The target is UPF0235 protein NMYAN_140022, from Pseudomonadota.

Target sequence: MSWYRIDQNDNLILTLYIQPGARHTEPAGLHGNALKIRLSASPIEGRANKALLKFLAERFQVPLCQVSIKQGEHSRRKIVEILHPAVAPQALLAERSS

Starting minibinder, 80 residues: DPEYRRYKKMSYEELLAELKELRAELKRLYKRTKSRRTRRNYRLASRAIRGFKENRGDSLWYHVARGALYRFRKYLRRQQ

Here is the predicted structure of the unmutated complex.
Amino acid sequence: MSWYRIDQNDNLILTLYIQPGARHTEPAGLHGNALKIRLSASPIEGRANKALLKFLAERFQVPLCQVSIKQGEHSRRKIVEILHPAVAPQALLAERSS
Amino acid sequence: DPEYRRYKKMSYEELLAELKELRAELKRLYKRTKSRRTRRNYRLASRAIRGFKENRGDSLWYHVARGALYRFRKYLRRQQ
């Protein structure tokens, strides 16, 4: 089971499990078929979602408007869409660019 | 988006040729302007070529190749 896929519209789709309240934002292994991401953001939903989208936009080097939550806006388990990434999803697994 | 649909129809060899042409265009623009954004886009195109060649047949890397072509050619047109 993979935490990412390319959908029929050629968009990158991520399945994520979100843990807010961490000291640092980082990937934290698999949680079922989802990639667990610890977020350095308050558990308050609006702040956590904003931090997640900002983190993903940064890691995929796309504008923030190309990253959106498609499912699970009020849930720890989220489906996120990324339009036209020029970076492979493995970038989420690297703690630093290499 | 007829440009992106064209990329979706391309074979491995066609996409690789387009990526190499994109990289060369970005390199030429960087040499003229010394733009940090152009240098980053050149580096990303170079990484896309490497990954695409190393992972031939992998649908993920076709997706990355098409994304790089679409985004960075749009970028180049804006620099006209």

All structures and binding effects here are computed rather than measured, so they may be mistaken.

The first design changes Y4->H in the binder's helix 1, and the model says this leaves binding about where it was. Neither version settles into a reliable position on the target, so there are no contacts to compare. The starting sequence remains the parent, the best design so far and the one that receives the next change.

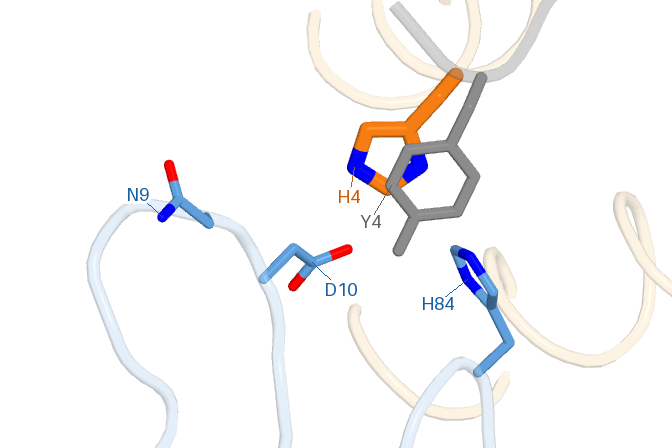
Y4->H near target N9, D10 and H84, with the old side chain in gray, the new one in orange and the target's residues in blue. Here and below, any dashes link polar atoms that lie close in one sampled model; the text goes by what most predictions agree on, which may be fewer bonds.

F72->R, in helix 4, is predicted to make a looser binder than the parent. It trades a hydrophobic ring for a flexible, positively charged side chain, but without a dependable bound structure for either version, contacts cannot explain the drop. F72 stays.

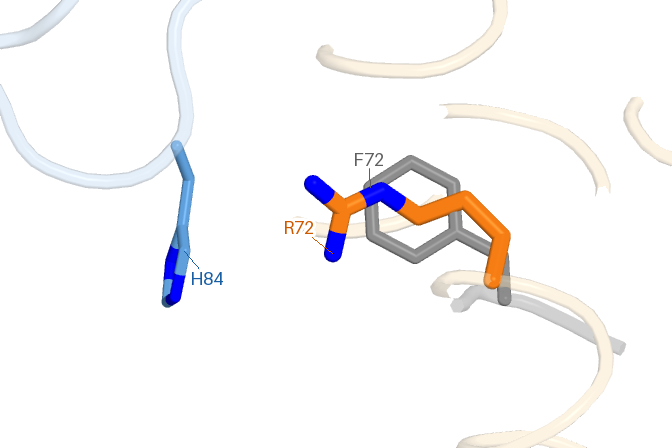
F72->R near target H84, with the old binder laid onto the new pose.

With K9->A in helix 1, the modelled complex seems about as tightly bound as before. Removing the lysine's charge and most of its length leaves the binder's placement just as uncertain, and the change is not kept.

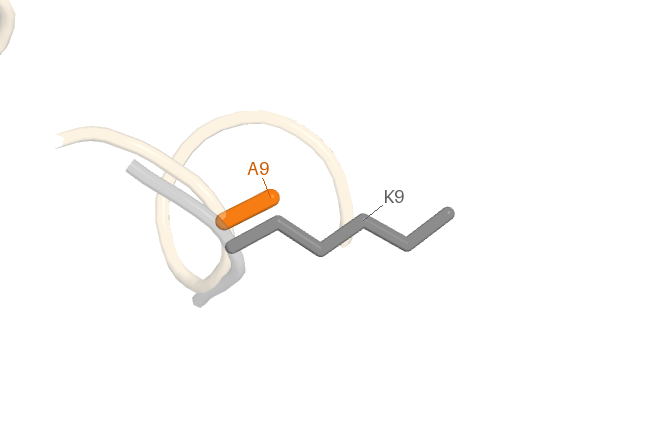
K9->A, with no target residue close enough to be drawn.

As for L44->F in helix 3, predicted binding suffers. The side chain stays hydrophobic while becoming bulkier and aromatic. The model cannot place either version with confidence, so I can't point to a particular clash. The parent keeps L44.

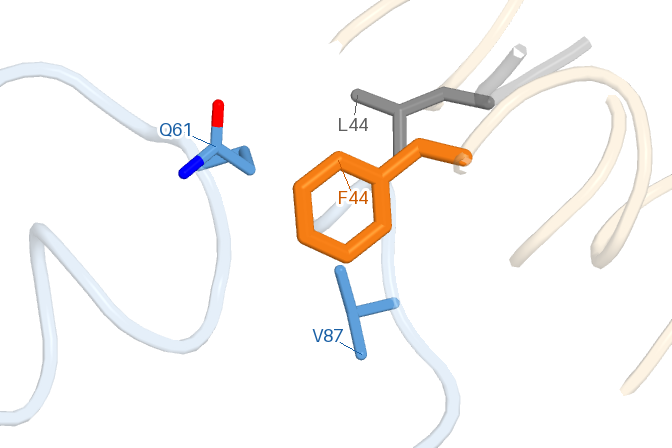
L44->F with target Q61 and V87.

Predicted binding after L60->V in helix 4: improved, tentatively. The binder now has a defined position, with V60 resting against the target's Y4, on a strand, and P89, in a helix. The shorter, beta-branched valine may fit against those rings more easily than leucine, though there is no trustworthy leucine structure to compare. This design becomes the parent.

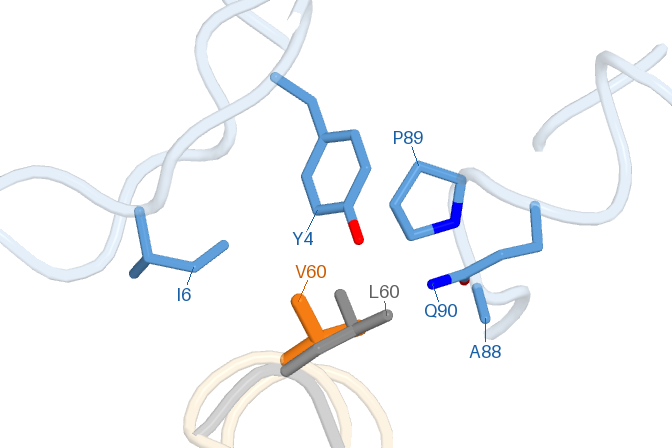
L60->V with target Y4, I6, A88, P89 and Q90.

The model says H63->M, also in helix 4, greatly strengthens the interface. The histidine lies against target I6, D10, N11 and P85, hydrogen bonding to both the side chain and backbone of D10. Methionine gives up those bonds and the N11 contact, keeps the other packing, and reaches target L12. Elsewhere, binder K8 gains a hydrogen bond to the backbone of target Q8. My reading is that I6, L12 and P85 form a greasy patch better suited to a flexible, nonpolar side chain. M63 is carried forward alongside V60.

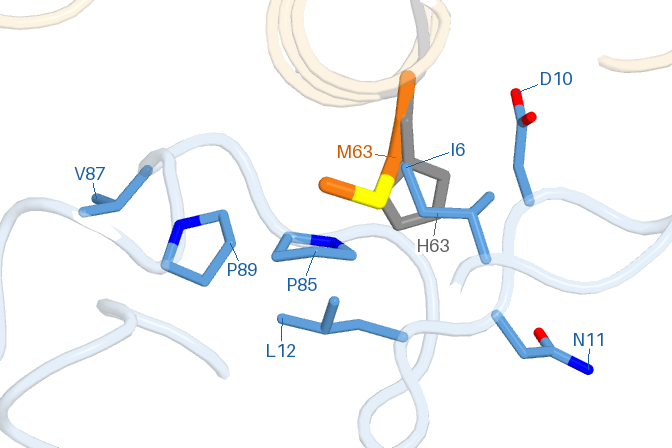
H63->M among target residues including I6, D10, N11, L12 and P85.

V64->M, at the next position along, is expected to make a much looser binder than the parent. Valine sits against the target loop at A86, V87 and A88, and methionine also reaches P85. Binder L44 picks up target A86, and binder R71 gains a hydrogen bond to the backbone of target H84. However, binder V60 loses target A88 and binder F72 loses target A86. The longer side chain may be shifting the helix at its neighbours' expense. V64 stays.

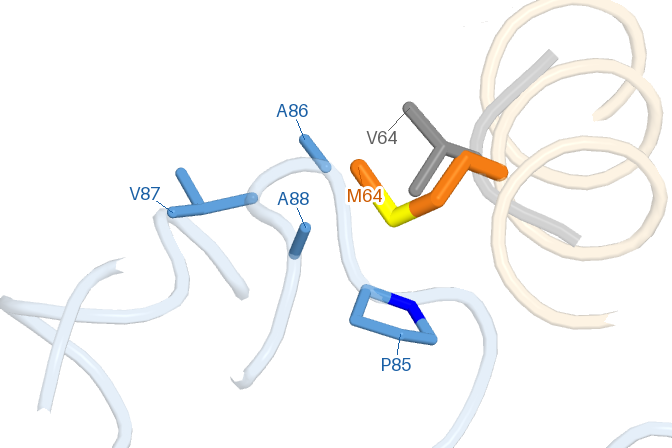
V64->M with target P85, A86, V87 and A88.

With K8->R in helix 1, the predicted complex seems just as tightly bound. Lysine and arginine both donate a hydrogen bond to the backbone of target Q8, so either long, basic side chain appears able to do this job. The parent retains K8.

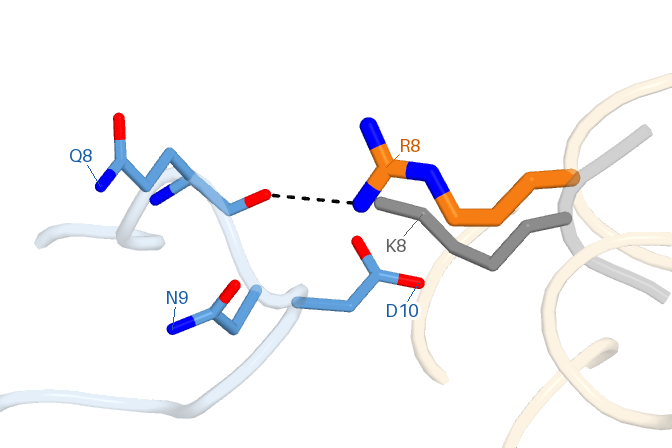
K8->R with target Q8, N9 and D10.

When it comes to V64->A, computed binding suffers badly. Where valine fits snugly against target A86, V87 and A88, alanine only grazes the stretch from P85 to A88. Losing valine's methyl branches probably leaves this part of the interface underfilled. The change is discarded.

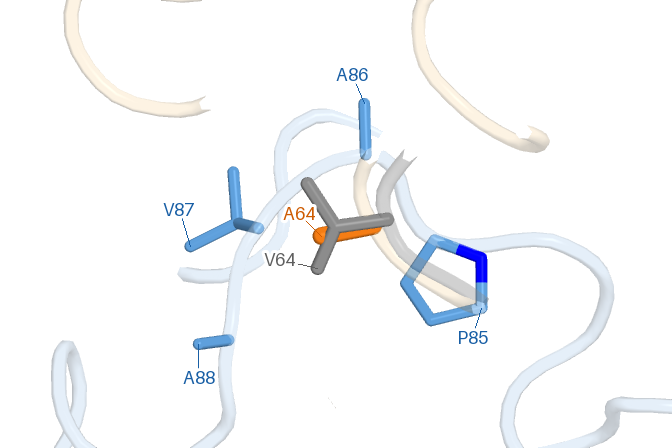
V64->A beside target P85, A86, V87 and A88.

Expected binding after L44->I: essentially unchanged. Leucine contacts target Q61. Isoleucine keeps that contact and adds target A86, while binder R71 comes to rest against target P63. The extra contacts bring no clear benefit, a reminder that touching more residues need not mean a better fit. L44 remains in the parent.

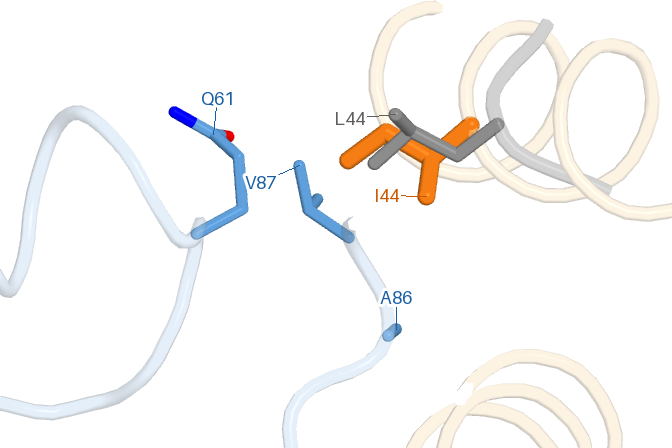
L44->I with target Q61, A86 and V87.

According to the model, M63->F weakens the interface. Phenylalanine touches the same target residues as methionine, namely I6, D10, L12 and P85, but binder V60 loses its contact with target I6. A rigid ring may adapt to this patch less well than a flexible chain and hold the nearby valine away. M63 is retained.

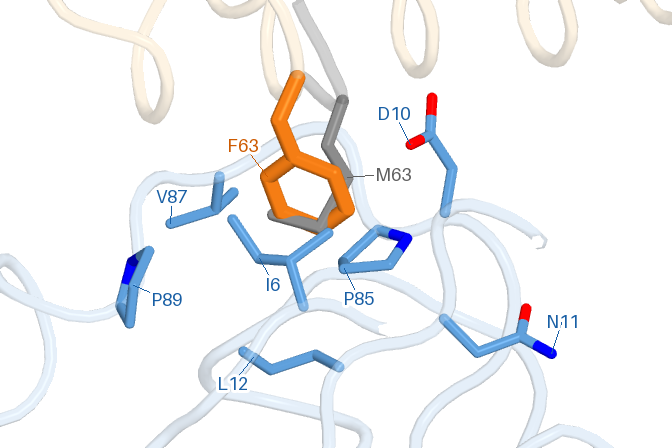
M63->F among target residues including I6, D10, L12 and P85.

V64->F is predicted to make a far looser binder than the parent. Valine's fit against target A86, V87 and A88 gives way to a complex with no reliable arrangement at all. Taken with methionine and alanine, this suggests a site that is strict about size and shape, where being hydrophobic is not enough. Valine stays.

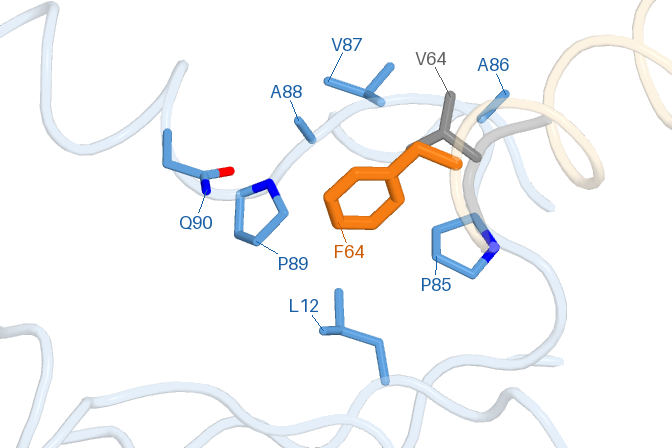
V64->F with target L12 and the stretch from P85 to Q90.

With Y4->H, now made on the parent carrying V60 and M63, the modelled complex seems more tightly bound. The binder's tyrosine lies against target D10 and H84 and hydrogen bonds to D10. Histidine preserves all of that and also touches target N9, perhaps because its smaller polar ring nestles better against this part of the target. The same change made little difference in the starting sequence, so its value appears to depend on having an established interface. H4 joins the parent.

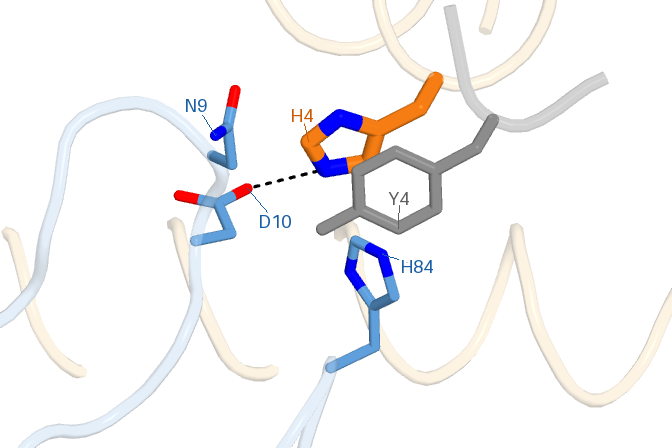
Y4->H with target N9, D10 and H84.

In the case of R66->E in helix 4, predicted binding suffers severely. Arginine forms a salt bridge with target D10, whereas glutamate makes no lasting contact with the target. Helix 1 is affected too: binder H4 loses its hydrogen bond and packing with D10, and binder K8 loses its bond to the backbone of target Q8. Swapping attraction for repulsion beside the aspartate plausibly unsettles this whole polar cluster. R66 is kept.

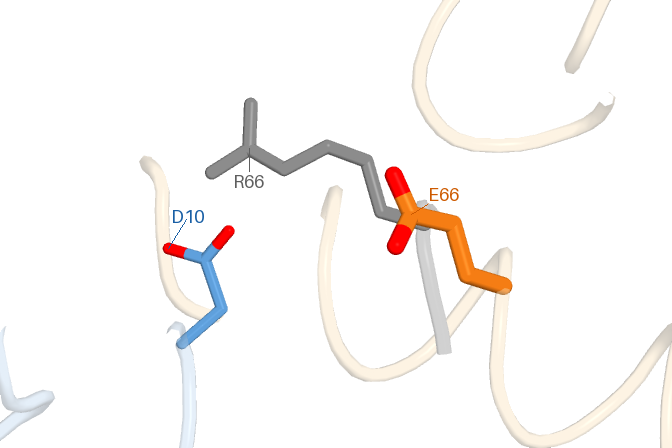
R66->E with target D10.

Modelled binding after M63->F, this time with H4 present: reduced, tentatively. The ring contacts target I6, D10 and P85 but misses L12, which methionine reaches. Binder H4 also loses target H84, and binder V64 loses target V87. The details differ from the earlier phenylalanine design, but both suggest that the ring disturbs the packing around it. The parent is unchanged.

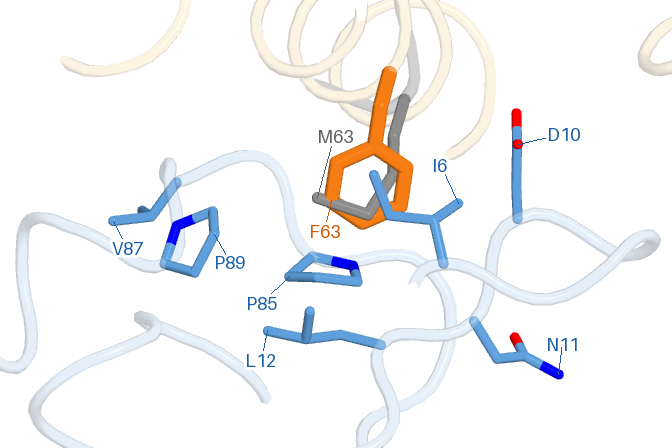
M63->F with target residues including I6, D10, L12, P85 and V87.

The model says F72->Q greatly weakens the interface. Phenylalanine leans on target A86, while glutamine finds no stable partner on the target, and binder H4 loses its contact with target N9. A polar amide is probably a poor substitute for a ring covering the alanine's methyl group. That would also fit the earlier result with arginine, although that design offered no contacts to check. F72 stays.

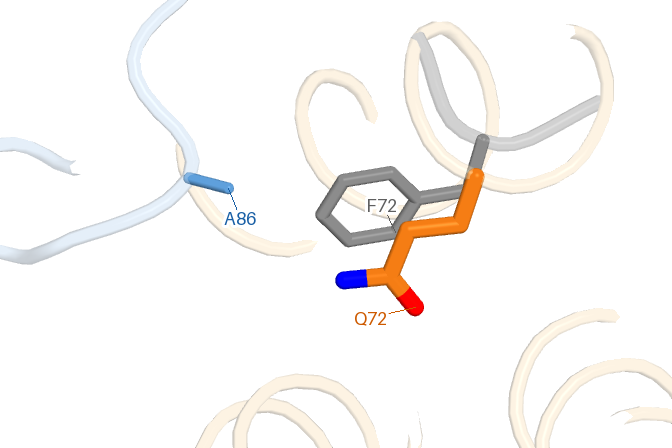
F72->Q with target A86.

The best design overall combines L60->V, H63->M and Y4->H. It is predicted to bind far better than the starting sequence, and its interface is modelled with confidence.

Final sequence: DPEHRRYKKMSYEELLAELKELRAELKRLYKRTKSRRTRRNYRLASRAIRGFKENRGDSVWYMVARGALYRFRKYLRRQQ

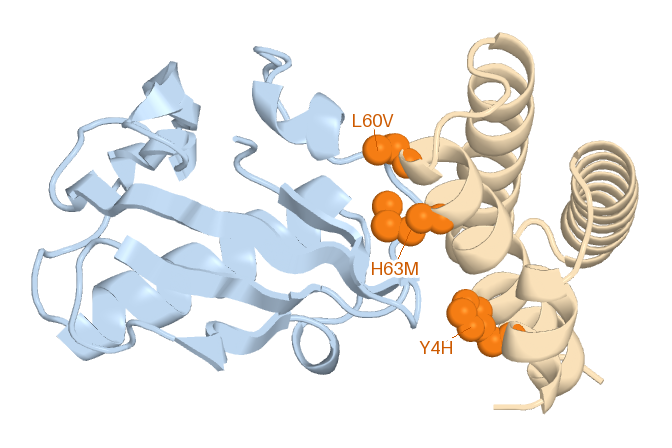
The whole final complex, with the target in pale blue, the binder in pale orange and the side chains that differ from the start as orange spheres.

For this target, the predictions favor a closely fitted hydrophobic face on the binder's helix 4. They prefer valine at 60, against target Y4, I6, A88 and P89, and flexible methionine at 63, against target I6, D10, L12 and P85. Valine suits position 64, on the target's A86 to A88 loop, and phenylalanine suits position 72, over A86.

Beside that face, they favor a polar cluster around target D10: a positive charge at binder 66 for the salt bridge, histidine at binder 4 for hydrogen bonding and packing, and lysine or arginine at binder 8 to reach the backbone of target Q8. Leucine or isoleucine serves at binder 44, next to target Q61. Binder W61 also touches target A88, binder Y70 touches target H84, and binder R71 lies against target V62 and H84 while hydrogen bonding to the backbone of Q61. None of these last positions is varied, so their preferences remain open.

The predictions argue against a negative charge at binder 66, polar or charged replacements at 72, histidine or phenylalanine at 63, and either shrinking or enlarging the valine at 64. Phenylalanine at 44 is also disfavored, though it is tried only before the binder has a defined position on the target.